Nanobody substitutions against a TP901-1 family phage major tail protein

A tryptophan marks this site on the target, a TP901-1 family phage major tail protein from Planctomycetota. It sits in a loop with valine, proline and isoleucine, close to a nonpolar patch formed by a second loop and neighboring strands.

Target sequence: MAIRLGMNAKLYYKTGGVAGVGPWIELPNTKDLTLNLETGEADVTTRGNAGWRATIATLKDGSVEFEMVWDTTDAGFTAIKNAFFGNAAIGLAIMDGLITQAGSQGLEADFTITNFSRKEPLEEAIGVSITGKPTYSATAPAWVVVP

Starting nanobody: EVQLVESGGGVVQPGGSLRLSCAASGFISKSVGVYWYRQAAGIERELIASIDVFGKSAYVDSVKGRFTISRDNSENTMYLQMNSLRAEDTGLYYCAKDRDPDDSGPYSDDEDNFVWGQGTLVTVSS

Folding the sequences together gives this model.
Amino acid sequence: MAIRLGMNAKLYYKTGGVAGVGPWIELPNTKDLTLNLETGEADVTTRGNAGWRATIATLKDGSVEFEMVWDTTDAGFTAIKNAFFGNAAIGLAIMDGLITQAGSQGLEADFTITNFSRKEPLEEAIGVSITGKPTYSATAPAWVVVP
Amino acid sequence: EVQLVESGGGVVQPGGSLRLSCAASGFISKSVGVYWYRQAAGIERELIASIDVFGKSAYVDSVKGRFTISRDNSENTMYLQMNSLRAEDTGLYYCAKDRDPDDSGPYSDDEDNFVWGQGTLVTVSS
């Protein structure tokens, strides 16, 4: 069993979306990242369930939240900024390691950037808090494993 | 680092088909992406088809539905099947792959992180 460190986790982007022809490119100037996945719930309780509530899962939902350094010369920063201001989807692969390492895995999906918040602390580098959510795509979100 | 050699190029009439092959000199990791580029005269090399590290194929719109990329890991070979060829498909076709993890430095967004073949010429003319 291999335990992986968050410092070795990687975020990759593809400006043409998941179905785009280009390679996955690492977004290198990122800090802490949180990937949230959940489902909706439907109550299907009947009298035949022996007095217990019965729940089934409905639509899957997710979000990614991360911070990156404000660096206008970085192509990854520019890709995220352009996706937000252009209301364009961007392909993201949120991986627990390098995509060149067999066994690395994570969520692959087209995302819309829904939050782009700049922080200007007095004694630290300018940073940006980013929120992305899966968006409409011919390619559904998928959990991927590097073979 | 393995070397890539393209073959299968030639002269074909519009509407015709060709199958390009890209043979590696040794083992190709399943964990690397493979790509086909083409270069028309006077134009920068363009990426037209790929199989990414997750095994998914993708194509630019100009070739989608006409070209099929594939790989045979047991033979360390990748292919580009080109159907319904047009005059604008004329050019030099290159195969490329991500560098192997064993020989690679840090992964980057620079195309210099690819291993390239020498190219094979495809001419579509009536």

Residues are numbered sequentially along each chain, not by an antibody scheme. All structures and changes in binding described here come from computation, not measurement. Each trial modifies the best design so far and is compared with it.

1. F54S and F114M replace two binder rings: F54 in CDR2, which lies against target W24, M95, I99, E108, V144 and V146, and F114 in CDR3, which rests on target P23. The variant is predicted to bind far more weakly. It has no reliable modelled placement on the target. Lost nonpolar contact is a likely cause, but this trial cannot divide the effect between the two substitutions.

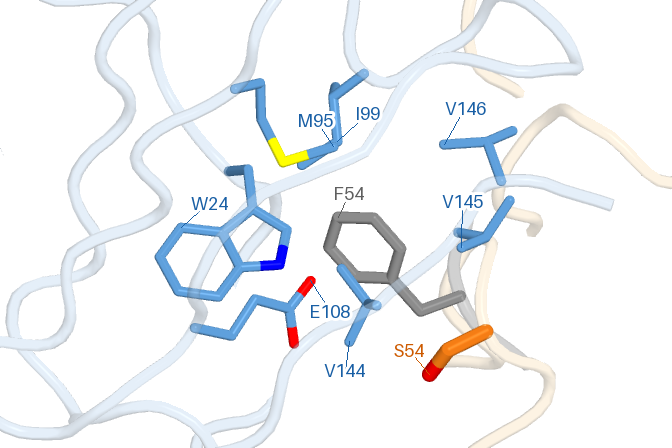
Binder F54S is shown with target W24, M95, I99, E108 and V144 to V146, with the old side chain gray, the new one orange and target residues blue. Only one of the repeated predictions is pictured each time, with dashes for its possible hydrogen bonds; some don't hold up in repeat predictions, and the text doesn't count them.

2. F54H alone puts histidine in place of the binder phenylalanine that meets the patch around target M95, I99 and V144. Predicted binding is far weaker, and no dependable complex emerges. Histidine keeps a flat ring but is smaller and more polar, which suggests that a ring alone does not satisfy this greasy surface.

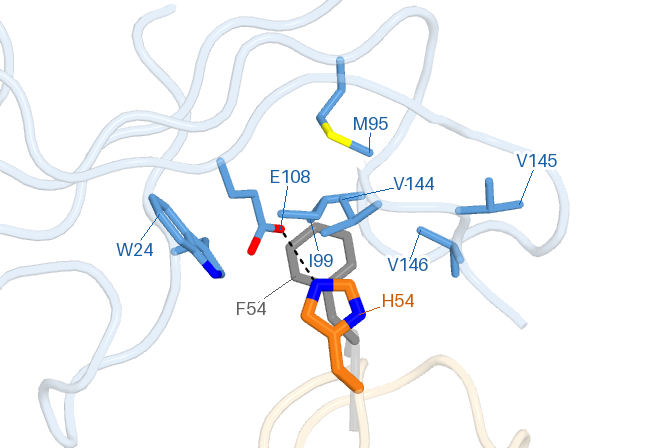
Binder F54H is shown with target W24, M95, I99, E108 and V144 to V146.

3. F114Y adds a hydroxyl to the binder ring resting on target P23. The variant is predicted to bind about as tightly and is not kept. Tyrosine lies on the same proline, so the shared ring probably supplies the contact while the hydroxyl adds little.

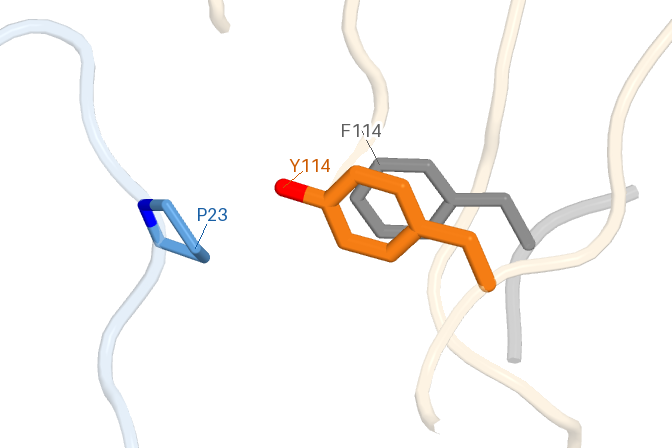
Binder F114Y is shown beside target P23.

4. S31T adds a methyl group to a CDR1 serine that touches target T100. Predicted binding is essentially unchanged, and serine stays. The threonine forms a hydrogen bond to the backbone of target T100 and reaches target A102 and V146, but these added contacts bring no evident benefit.

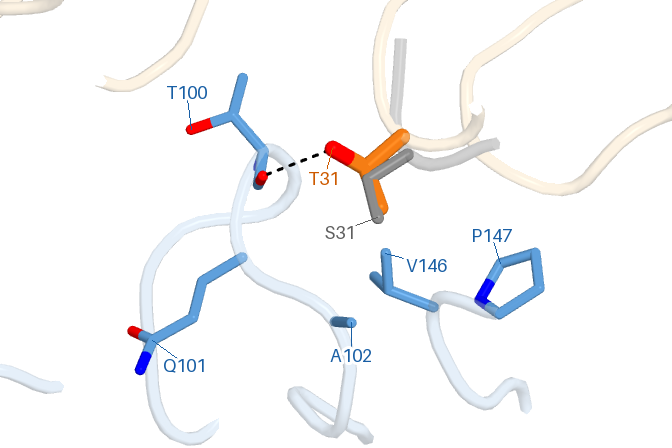
Binder S31T is shown with target T100, Q101, A102, V146 and P147.

5. K56H replaces the CDR2 lysine that forms a salt bridge with target E108. The design is predicted to bind about as well as before, and lysine is retained. Histidine only grazes E108. The salt bridge may be worth little overall, as is common when water competes for both charges.

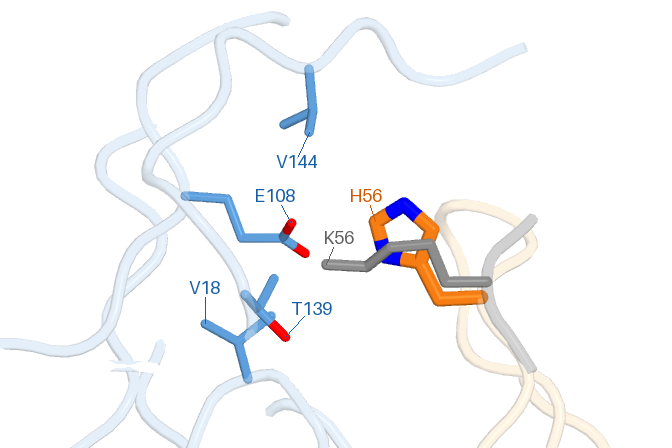
Binder K56H is shown with target V18, E108, T139 and V144.

6. D52S removes a CDR2 carboxylate that hydrogen bonds to target W24 and lies near the similarly charged target E108. There is no appreciable change in predicted binding, so aspartate remains. Serine makes only marginal contact with W24. Relief of charge repulsion may offset the lost hydrogen bond.

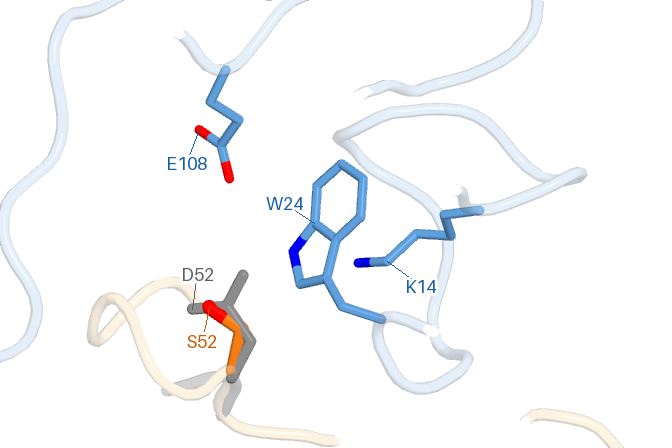
Binder D52S is shown with target K14, W24 and E108.

7. S50A and V53L alter CDR2 together. Binder S50 touches target V21 and hydrogen bonds to its backbone, while binder V53 leans on target I99. The pair is predicted to bind far more weakly. With no trustworthy arrangement to inspect, the cause is uncertain: alanine cannot make the side-chain hydrogen bond, leucine may be too bulky, and either or both could matter.

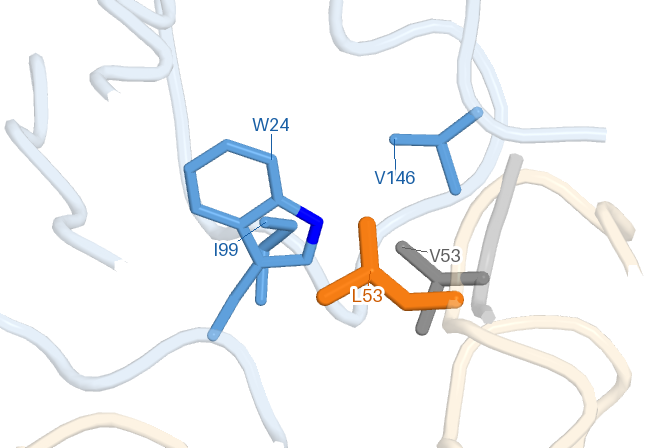
Binder V53L is shown with target W24, I99 and V146.

8. V53P puts proline in place of the binder valine against target I99. This variant is predicted to bind more tightly and becomes the best design so far. Proline keeps the I99 contact, and the adjacent binder F54 now also reaches target V145. By restricting the backbone, proline may hold CDR2 in a shape that seats the phenylalanine better.

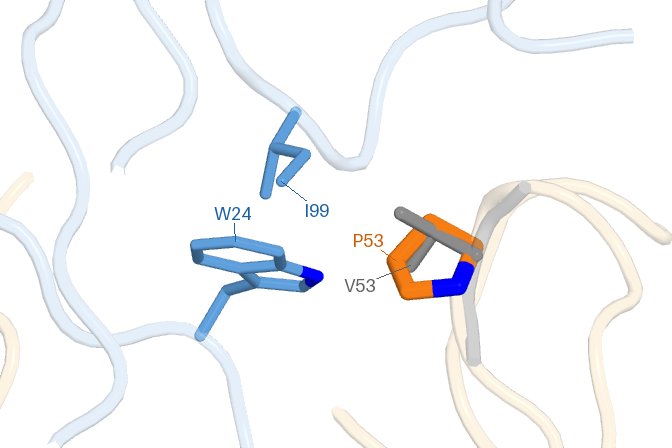
Binder V53P is shown with target W24 and I99.

9. K30R exchanges the CDR1 lysine lying against target P147 for arginine. Predicted binding stays about level, and the substitution is dropped. Arginine keeps the positive charge but only brushes P147, suggesting that this contact contributes little.

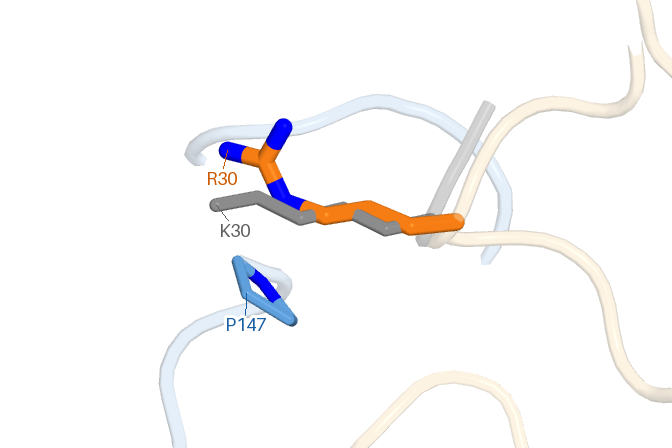
Binder K30R is shown beside target P147.

10. Y35M replaces the CDR1 tyrosine that sits against target P23. The methionine variant is predicted to bind more weakly. Its new side chain finds no consistent contact with the target. Aromatic faces pair well with proline rings, and a flexible methionine probably cannot provide the same flat support.

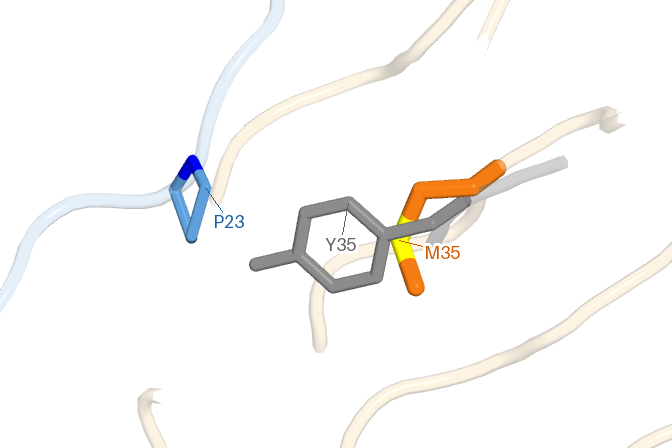
Binder Y35M is shown beside target P23.

11. F54N places a small amide where the binder ring now meets target M95, I99, E108, V144, V145 and V146. Binding is predicted to be far weaker, and the nanobody cannot be placed with confidence. As with histidine, and consistent with the serine-containing pair, the patch appears to need a large nonpolar partner.

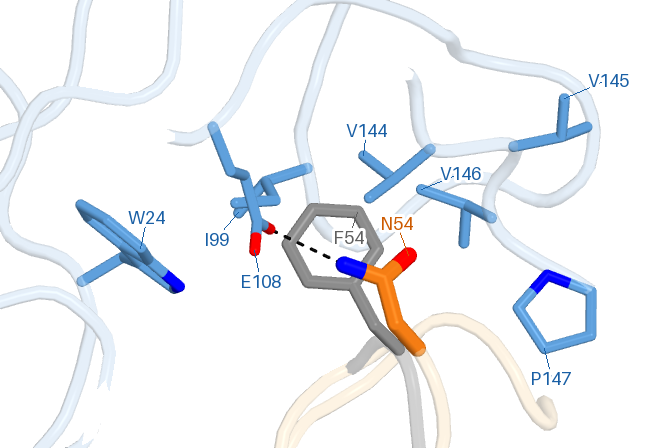
Binder F54N is shown with target W24, I99, E108 and V144 to P147.

12. D98S shortens and neutralizes a CDR3 aspartate that touches target T100. The variant is predicted to bind much as before and is not carried forward. Serine has no lasting target contact, while binder D52 regains a hydrogen bond to target W24 seen in the starting design. These differences may cancel, or both may be minor.

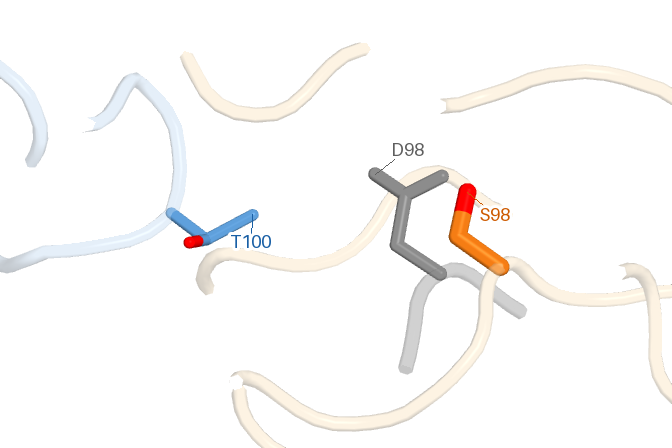
Binder D98S is shown beside target T100.

13. D109S and D110V replace adjacent CDR3 aspartates, neither of which touches the target consistently. The resulting nanobody is predicted to bind more tightly, and both substitutions enter the best design so far. Binder V110 settles against target P23 and I25, binder S109 still has no regular partner, and binder S31 gains a hydrogen bond to the backbone of target P147. The valine's nonpolar contact is a plausible reason, as is reduced negative charge near target E26 and D74, but neither substitution is tested alone.

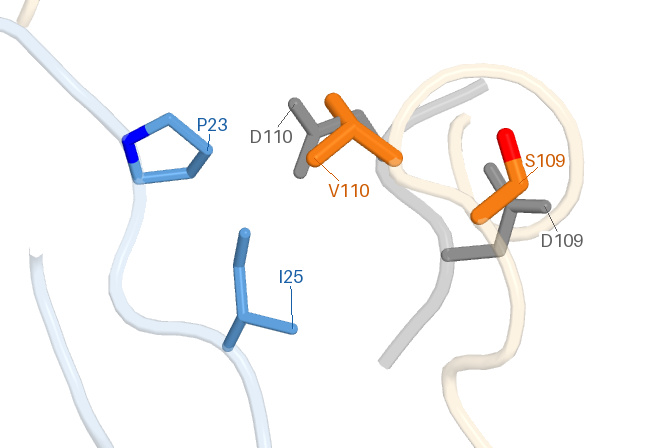
Binder D109S and D110V are shown with target P23 and I25.

14. Y107K swaps a CDR3 tyrosine, by now resting on target E26, for lysine. Tighter binding is predicted, making this the best design so far. The lysine itself only skims target D74, but contacts shift around it. Binder S108 forms a backbone-to-backbone hydrogen bond with target A75, binder P106 meets target E26, and binder P101 moves from target T100 to L98. Binder D98 also leaves target T100. The gain may come from this reseating of CDR3, perhaps helped by a positive charge near acidic target residues.

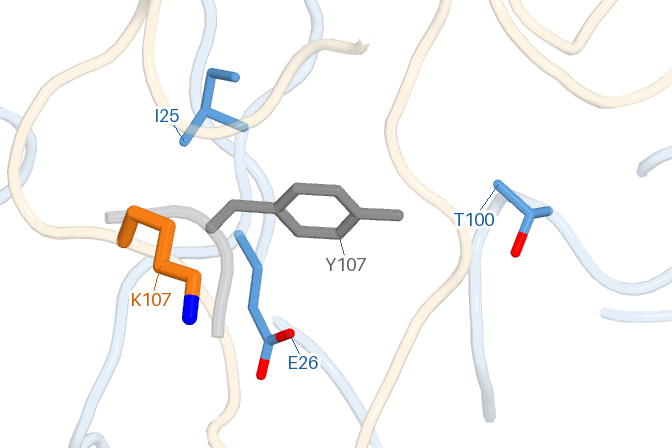
Binder Y107K is shown with target I25, E26 and T100.

15. V110P introduces proline where the binder valine contacts target I25. The design is predicted to bind more weakly, so valine stays. Proline still touches I25, but binder N113 loses its contact with that residue, and the backbone bond between binder S108 and target A75 disappears. Nonpolar contact at position 110 seems insufficient if the residue also forces a different loop shape.

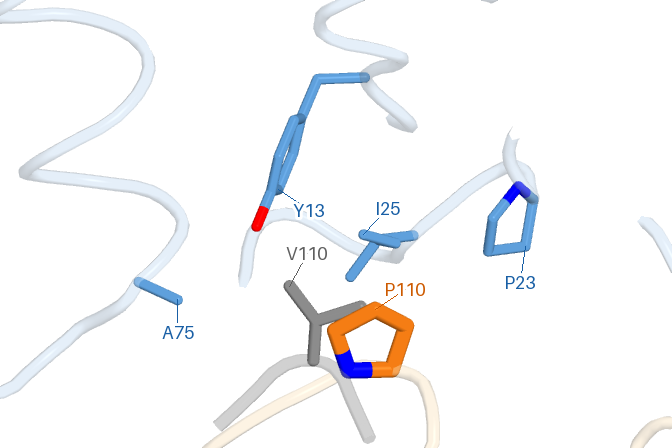
Binder V110P is shown with target Y13, P23, I25 and A75.

16. S108G removes the side chain of the CDR3 serine whose backbone hydrogen bonds to that of target A75, in a helix. The prediction is for far weaker binding. Glycine holds no stable contact, and binder P101, P106 and N113 part from target L98, P28 and I25, respectively. New contacts of binder P101 with target T100 and binder V110 with target P23 do not compensate. Glycine could in principle make the same backbone bond, so its flexibility probably unsettles the loop.

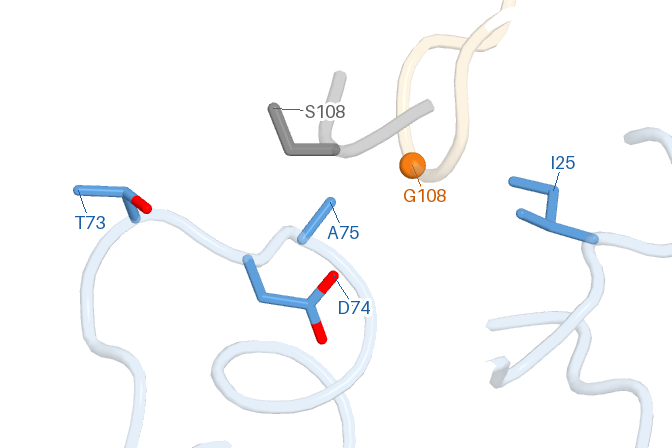
Binder S108G is shown with target I25, T73, D74 and A75.

17. P106S replaces the CDR3 proline lying against target E26 and P28. This variant is predicted to bind more weakly and is set aside. Serine makes no persistent contact, binder S108 loses its bond to target A75, and binder V110 shifts from target I25 to P23. Proline likely provides both a contact surface and stiffness that positions the following residues.

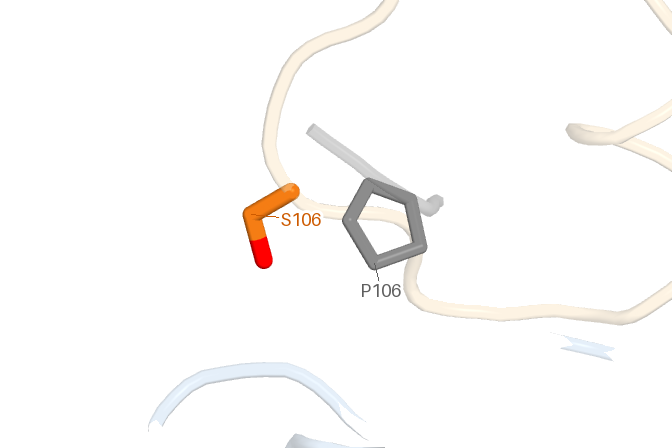
Binder P106S is shown with the old binder laid onto the new pose and no target residue close enough to draw.

The best design overall comes from trial 14 and carries V53P, Y107K, D109S and D110V. It is predicted to bind far more tightly than the start, and its interface is modelled with confidence.

Final nanobody: EVQLVESGGGVVQPGGSLRLSCAASGFISKSVGVYWYRQAAGIERELIASIDPFGKSAYVDSVKGRFTISRDNSENTMYLQMNSLRAEDTGLYYCAKDRDPDDSGPKSSVEDNFVWGQGTLVTVSS

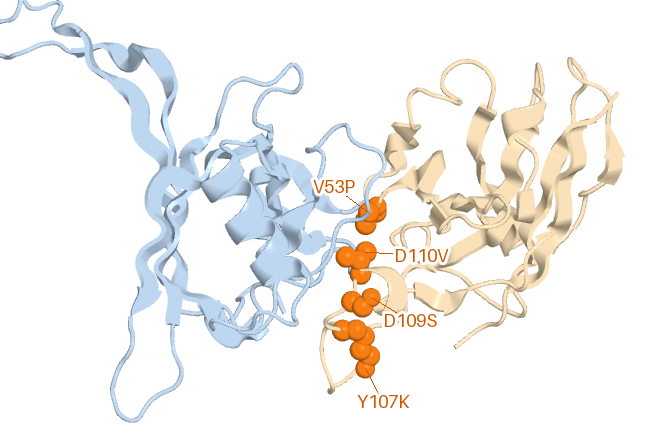
The whole final complex is shown with the target pale blue, the binder pale orange and side chains that differ from the start as orange spheres.

The predictions favor a large nonpolar ring at binder position 54, where phenylalanine covers target M95, I99 and V144 to V146, with proline beside it at 53. Target P23 is met by binder Y35, which does better than methionine, and by binder position 114, where phenylalanine and tyrosine serve about equally. Binder L47, S50, A58 and V60 surround target V21, although their individual contributions are untested.

In CDR3, the predictions favor proline at 106, lysine at 107 and serine at 108, followed by serine and valine in place of the aspartates at 109 and 110. This combination lays the loop against target I25, E26 and P28 and allows the backbone bond to target A75. Binder positions 30, 31, 52, 56 and 98 each tolerate the one alternative tried, without predicted gain. The binder changes to avoid are smaller polar residues at 54, loss of the ring at 35, the S50A and V53L pair, and substitutions likely to loosen or bend CDR3: serine at 106, glycine at 108 and proline at 110.